The target was a WYL domain-containing protein from Brochothrix, possibly a single domain of it.

Target sequence: VDQFNQVDSLVEQKQQHAHFKQLLAAINTEQPVKIEYQRRPNIPSKKALFLPVKLEYSQKNNLFRLRAWRLLRNSRFEVTLNLNRMLTVNPVKPTRKYLELPITARRRQAQMTCILVDKRKALERSMLHFADYNKSTQRLDDTRYQLTIHYYLGDETELLIRLLSFGPFITVTSPTEFVAKIKERVDAQAQLLDNF

Starting antibody Fv, numbered sequentially along each chain: VH: EVKLVESGGGLVAPGGSLKLSCAASGFTFSSYWVSWVRQTPEKRLEWVAYINRSGSYKYYPDTVKGRFTISRDNAKNTLYLQMSSLKSEDTAIYYCIRSGYDTDYWGQGTTLTVSS VL: DVLMTQTPLSLPVSLGDQASISCRSSQTIDGIDDLSEFEWYLQKPGQSPKLLIYRIDNRASGVPDRFSGSGSGTDFTLKISRVEAEDLGVYYCFQESQGSNTFGGGTKLEIK

In silico complex, binder last:
């Protein structure tokens, strides 16, 4: 058992160490890289272009992460990647304008707030349903929490749908534009139900 | 106002050396990649060097690699091009360029003539 | 390296005409997964070159909307919908990809 774990650990350490060196060199030289990244074991890996910015160590998760710009043809957005999910890291020769790319409109960030009533394990369910969002929670009383969710504008529709899945246990409170979008969907569904 | 002022051109014999300078003002020099481009008497353009913000990455085409060195002094807001082993083919107007995403700024140029 | 071939070498026009300038590269430039640059420059008499179009089809700051760029792969085009006197000069295409950068040979836009 320990020998199998030790062998796997040594291979993982050697690969992660090589990638760490490559990424540190790329940061120091403003070198873009092509990274083949495995987001989840069951999803095919993808190669994409990145400009490495900073290597960070997560003490909580005991792993190295890369802050980088994901480079698209006419735009960029910031990402954080786990080194242990990188299959390959290959340098790409820089061009003179890639640092000037504007931030992708779909990746501009917004936030919304809602009040969560913790019934039927709604707090636990919200942590699972919103696991892929940056969020914070503030307790209001014994049964209620204020949940603040940070999201990219391109993901807004999916966020709306997930919030609606909680029924009366989540009330969206801000911003006004987001509240209006929720009302529109609820009103549309209510109208359909009234016709039955 | 963005300004780029080249200097240091002149007449040099083949095999000689010369250092060009470009004084930059009106923008944060250390935040931009900067370049040298030359235009021959036949009006052909060639990108002959560029350098990243820190100076850690430099590009040269094969026509000048090994003979030209680009450098920058961010404290003095100055870009340099050190040229050696000059050939008649290096005769050109040399422009200093600040690259941006949707706008480039070109200096007025300084002339190098390589002649015996 | 990537060769950039411009046609025509000289383009005589009357003011108000539409003009079209072609640039062909020896290799594909507009790769989805690669960093690349394709640009058009105008050099008016007595001046340094100025950027007109960046990333194939985006007008640079201050460039009138009568200028448009298009193309993909190896074939690229600059169009001027109504030529004005201030548009006269030499037009250059330019590419940068994978450690190579190259100008075309130029196209002179001049009055008939």

All structures and binding changes described here were computed, and none was measured in the lab.

## Trial 1: VH R53K

With VH R53K, affinity for the target was predicted to stay about the same, and the replacement was not kept. The CDR-H2 arginine had formed a salt bridge with target E30 and rested against L99. Lysine still touched E30 but paired its charge with target E100. Trading one acidic partner for another probably left the balance unchanged.

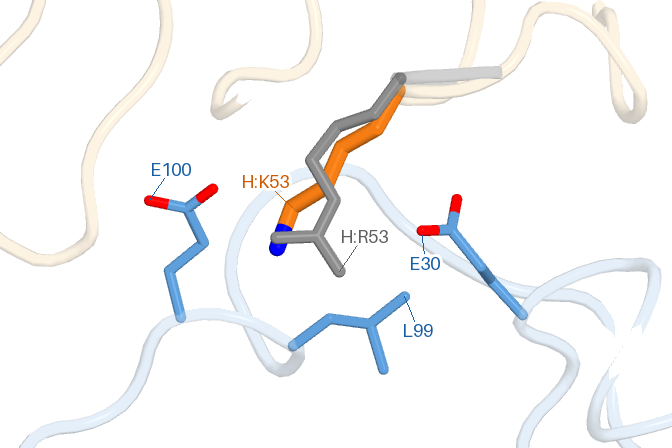
VH R53K, with the old side chain in gray, the new one in orange, and target E30, L99 and E100 in blue. The close-ups each come from a single predicted structure, whose polar contacts are dashed; some don't hold up in repeat predictions, and the text doesn't count them.

## Trial 2: VL L35E

When VL L35E was included, the binder was predicted to fall far behind the starting design. This CDR-L1 leucine had lain against target P32, L49 and Y98, a largely nonpolar patch. The glutamate variant could not be placed reliably, so its contacts were unknown, but burying a charge among those residues would plausibly be costly. Leucine stayed.

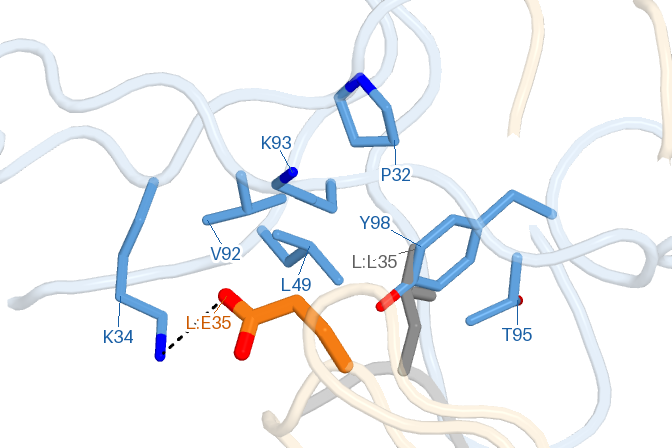
VL L35E with target P32, K34, L49, V92, K93, T95 and Y98.

## Trial 3: VL Q98Y

Following VL Q98Y, the modelled complex was less stable, and the replacement was dropped. The glutamine, in CDR-L3, had only grazed target K93. No trustworthy binding arrangement emerged for the tyrosine variant, and so faint an original contact did not explain the loss.

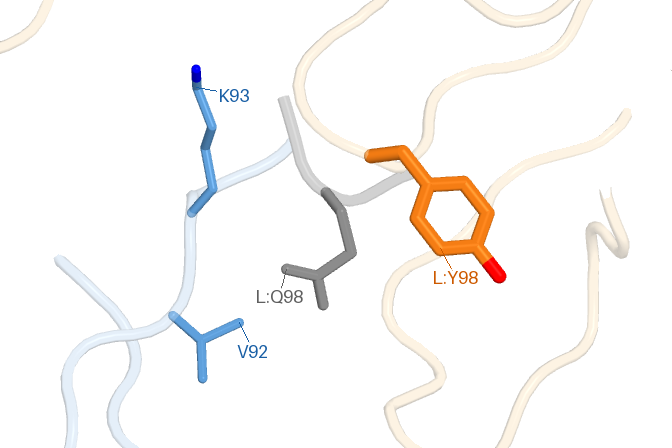
VL Q98Y with target V92 and K93.

## Trial 4: VH Y32W

With VH Y32W, expected affinity held roughly steady, so the starting design remained the best so far. Tyrosine at this CDR-H1 position had hardly reached target E100, whereas the larger tryptophan lay against it. However, VH G100 lost its backbone hydrogen bond to target K97, and VH W33 and R53 lost contact with target T95 and L99, respectively. The gain and the losses may have cancelled.

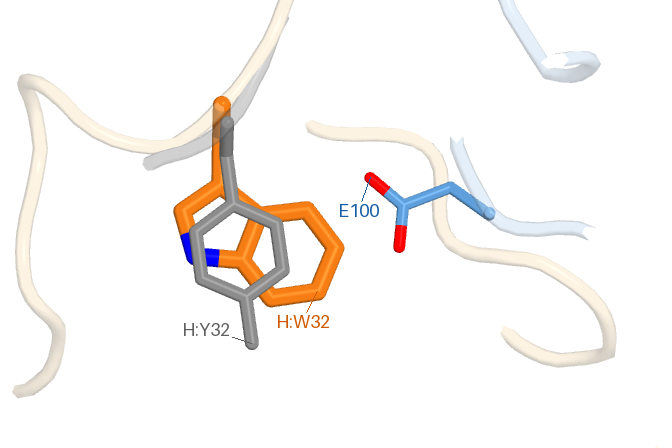
VH Y32W beside target E100.

## Trial 5: VL R55L

A binder carrying VL R55L was predicted to bind far more weakly than the best design so far, and was set aside. The CDR-L2 arginine had hydrogen-bonded to target R73, through both its backbone and its side chain, and had touched target N74 and L101. The variant's position on the target was too uncertain to interpret. Leucine is shorter and has no side-chain donor, so it probably could not hold this loop as arginine had.

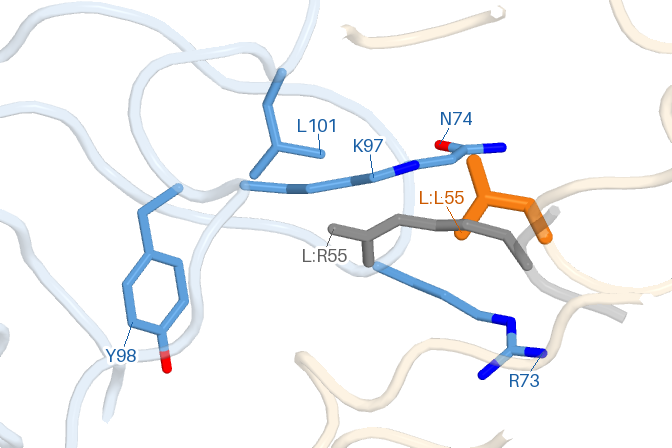
VL R55L with target R73, N74, K97, Y98 and L101.

## Trial 6: VL D34S

After VL D34S, the complex was predicted to be more stable, and this became the best design so far. The CDR-L1 aspartate had made a salt bridge with target K34, while serine sat against target L101. Elsewhere, VH Y50 gained contact with target T95 and R96, and VH Y32 with target E100, although some polar links disappeared, including the salt bridge from VH D104 to target K97. A small, neutral residue may have let the binder settle in a way that outweighed the lost charge pairs.

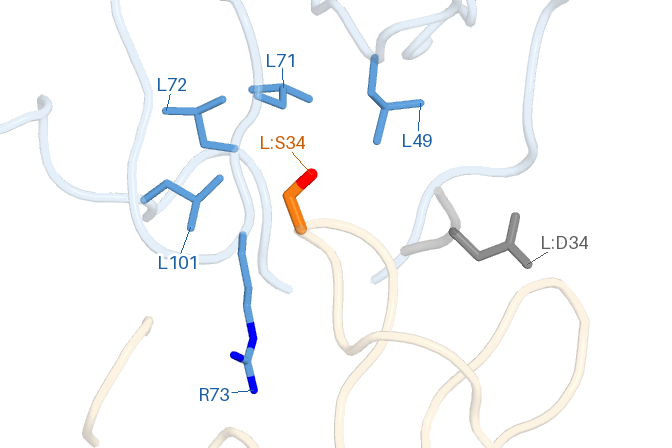
VL D34S with target L49, L71, L72, R73 and L101, the old binder superimposed on the new pose.

## Trial 7: VL L35Y

Adding VL L35Y lowered predicted affinity, and it was not carried forward. In the best design so far, the leucine touched target P32, L49, V92 and Y98, and its backbone hydrogen-bonded to T95. Tyrosine reached L49, T95 and Y98 but gave up P32, V92 and the hydrogen bond. The patch seemed to select for shape as well as nonpolar character, with a broad, flat ring fitting less well.

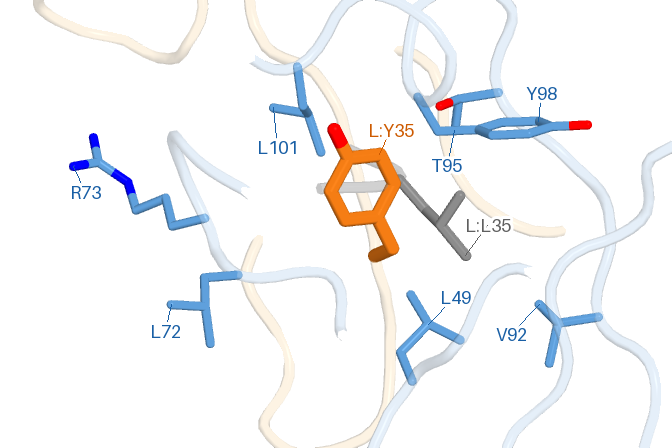
VL L35Y with target L49, L72, R73, V92, T95, Y98 and L101.

## Trial 8: VH Y57L

With VH Y57L in place, the binder was expected to underperform the best design so far, so tyrosine was retained. Its CDR-H2 ring had rested on target P94, whereas leucine touched target T29. VH Y59 took up contact with P94, but VH W33 lost target T95 and R96. Aromatic rings often stack well on proline, and this one may have helped keep the target loop in position.

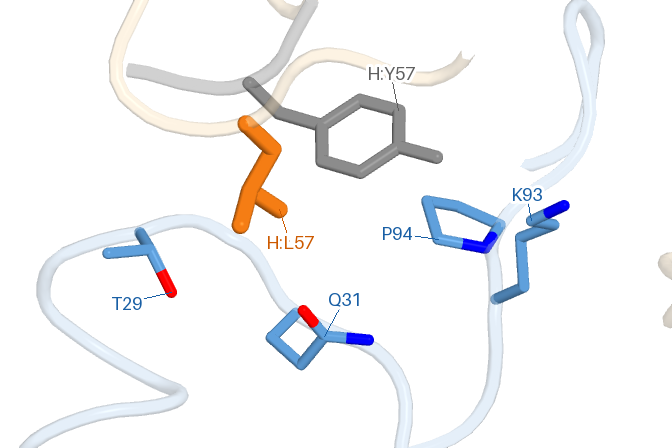
VH Y57L with target T29, Q31, K93 and P94.

## Trial 9: VL D33Y

Following VL D33Y, the computed complex was more stable, and the replacement joined VL D34S in the best design so far. The CDR-L1 aspartate had made only marginal contact with target L49 and R73. Tyrosine lay against target K34 and K47, whose long hydrocarbon stems can suit an aromatic ring. VL E37 also gained a hydrogen bond to target T95, and VH D104 recovered its salt bridge with target K97. Putting a nearly idle position to use probably helped, despite a few losses in VH.

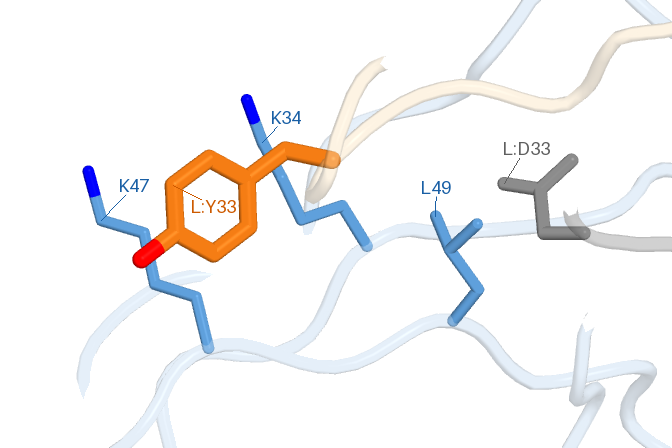
VL D33Y with target K34, K47 and L49, the old binder superimposed on the new pose.

## Trial 10: VL E39P

With VL E39P, affinity was predicted to decrease, and the replacement was discarded. This glutamate at the end of CDR-L1 had formed salt bridges with target R96 and K97. Proline only brushed R96, and VH W33 and Y50 also lost touch with that arginine. Removing the negative charge was the likely cause, since it left these basic residues without a shared partner.

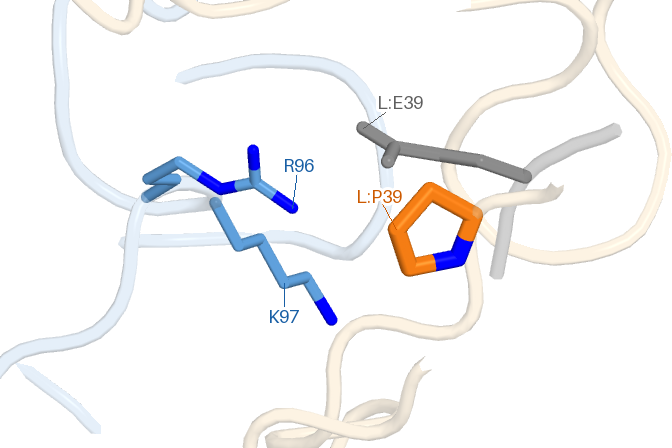
VL E39P with target R96 and K97.

## Trial 11: VH Y101L

Once VH Y101L was included, the binder was predicted to outbind the best design so far, and it took that place. The CDR-H3 tyrosine had touched target E100 and P102. Leucine let go of P102 but fitted against target K97, E100 and L101, and its backbone hydrogen-bonded to K97. VL L35 also gained packing against target P94 and T95. The smaller side chain may have allowed CDR-H3 to sit closer to this stretch of the target.

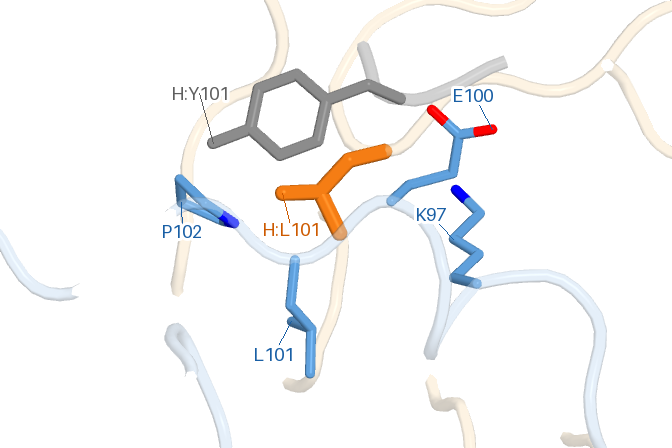
VH Y101L with target K97, E100, L101 and P102.

## Trial 12: VL L35M

After VL L35M, the modelled complex was less stable, and leucine was again kept. By then it touched target P32, L49, V92, P94, T95 and Y98. Methionine preserved most of this but missed T95 and Y98. Together with the glutamate and tyrosine results, this suggested that the site preferred leucine's compact, branched shape, even over another nonpolar side chain of similar size.

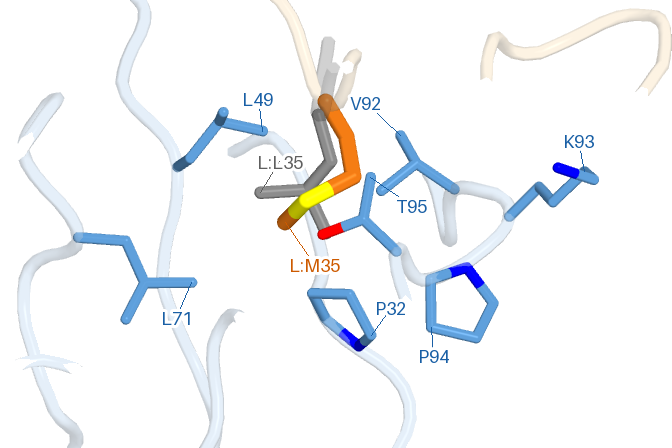
VL L35M with target P32, L49, L71, V92, K93, P94 and T95.

## Trial 13: VH G100F

With VH G100F, predicted affinity fell sharply, and the replacement was rejected. The CDR-H3 glycine had hydrogen-bonded to target K97 through its backbone. Phenylalanine kept that bond and added contact with target E100, but VH L101 no longer packed against K97, and VL L35 lost target P32 and P94. The added bulk probably displaced the binder from more valuable contacts.

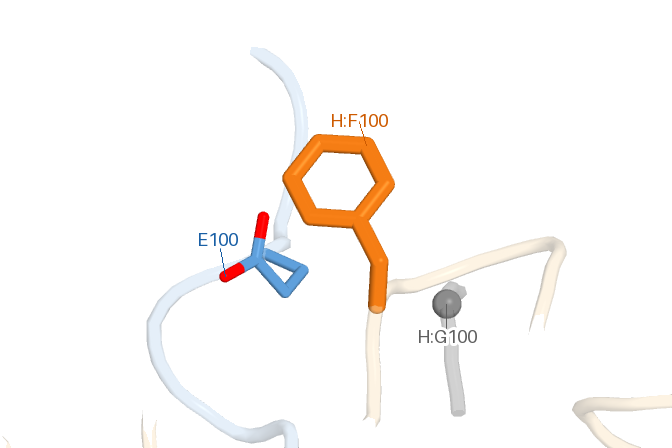
VH G100F beside target E100.

## Trial 14: VL E39Q

A binder including VL E39Q was expected to bind far more weakly than the best design so far, so glutamate stayed. Glutamine still touched target K97, but the salt bridges to target R96 and K97 were gone, and VH W33 lost target T95 and R96. Because glutamine has nearly the shape of glutamate, this pointed to charge as the requirement, in keeping with the proline result.

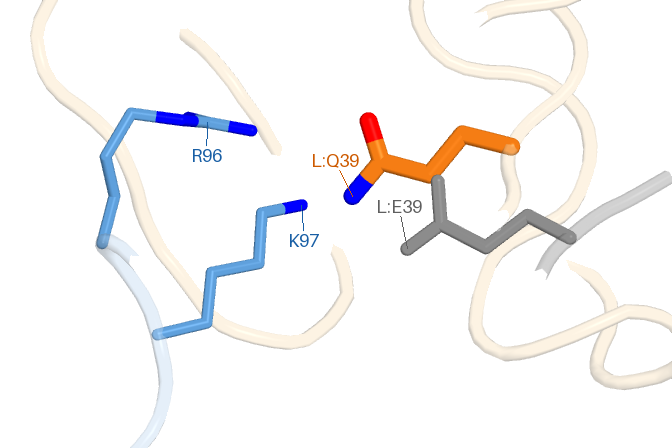
VL E39Q with target R96 and K97.

## Trial 15: VH Y32H

Following VH Y32H, the complex was predicted to be less stable, and the replacement was not adopted. Both tyrosine and histidine made only glancing contact with target E100, so the position's own contacts did not account for the drop. The effect may have been indirect, as VH L101 lost packing against target K97, VL Y33 against target K47, and VL L35 against target P94.

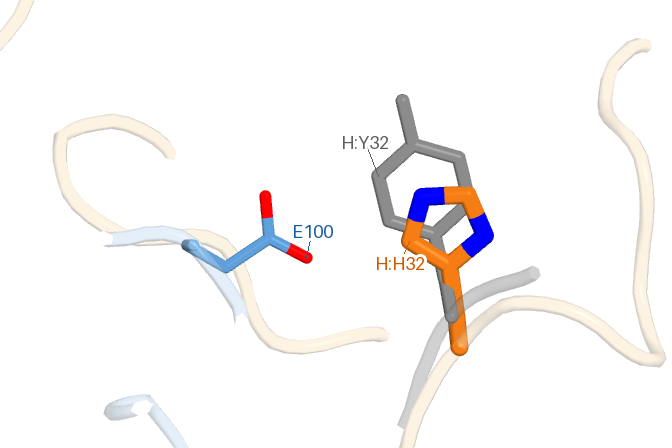
VH Y32H beside target E100.

## The best design overall

The best design combined VH Y101L with VL D33Y/D34S. It was predicted to bind far better than the starting design, although confidence in its modelled interface was only moderate.

Final sequence: VH: EVKLVESGGGLVAPGGSLKLSCAASGFTFSSYWVSWVRQTPEKRLEWVAYINRSGSYKYYPDTVKGRFTISRDNAKNTLYLQMSSLKSEDTAIYYCIRSGLDTDYWGQGTTLTVSS VL: DVLMTQTPLSLPVSLGDQASISCRSSQTIDGIYSLSEFEWYLQKPGQSPKLLIYRIDNRASGVPDRFSGSGSGTDFTLKISRVEAEDLGVYYCFQESQGSNTFGGGTKLEIK

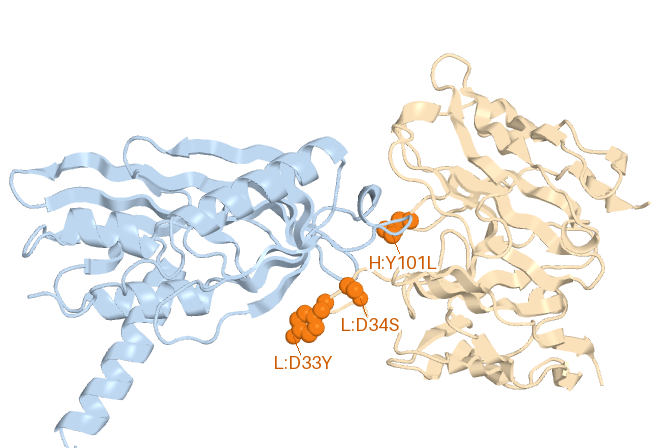
The whole final complex, with the target in pale blue, the binder in pale orange, and side chains that differ from the start as orange spheres.

## What the predictions favored

The interface centered on the target stretch from P94 to L101. Its basic pair, R96 and K97, called for acidic partners: VL E39 bridged both, and VL E96 also engaged R96. Aromatic residues surrounded the same stretch, with VH W33 along it, VH W47 and Y50 at R96, and VH Y57 on P94. Of these, only Y57 was varied, and tyrosine was favored over leucine.

The nonpolar patch around target P32, L49, V92 and Y98 favored leucine at VL 35. Near target K97, the predictions favored glycine at VH 100 and leucine at VH 101, both offering backbone hydrogen bonds. The target loop at R73 favored arginine at VL 55. Opposite target E30, arginine and lysine served about equally at VH 53, while VH 32 tolerated tyrosine or tryptophan better than histidine.

Acidic residues were not favored beside every basic one: tyrosine at VL 33, against target K47, and serine at VL 34 each improved on aspartate. The changes to avoid most were removing the charge at VL 39, adding a charge at VL 35, placing leucine at VL 55 and crowding VH 100 with a large ring. Tyrosine at VL 98 was also disfavored, for reasons that remained unclear.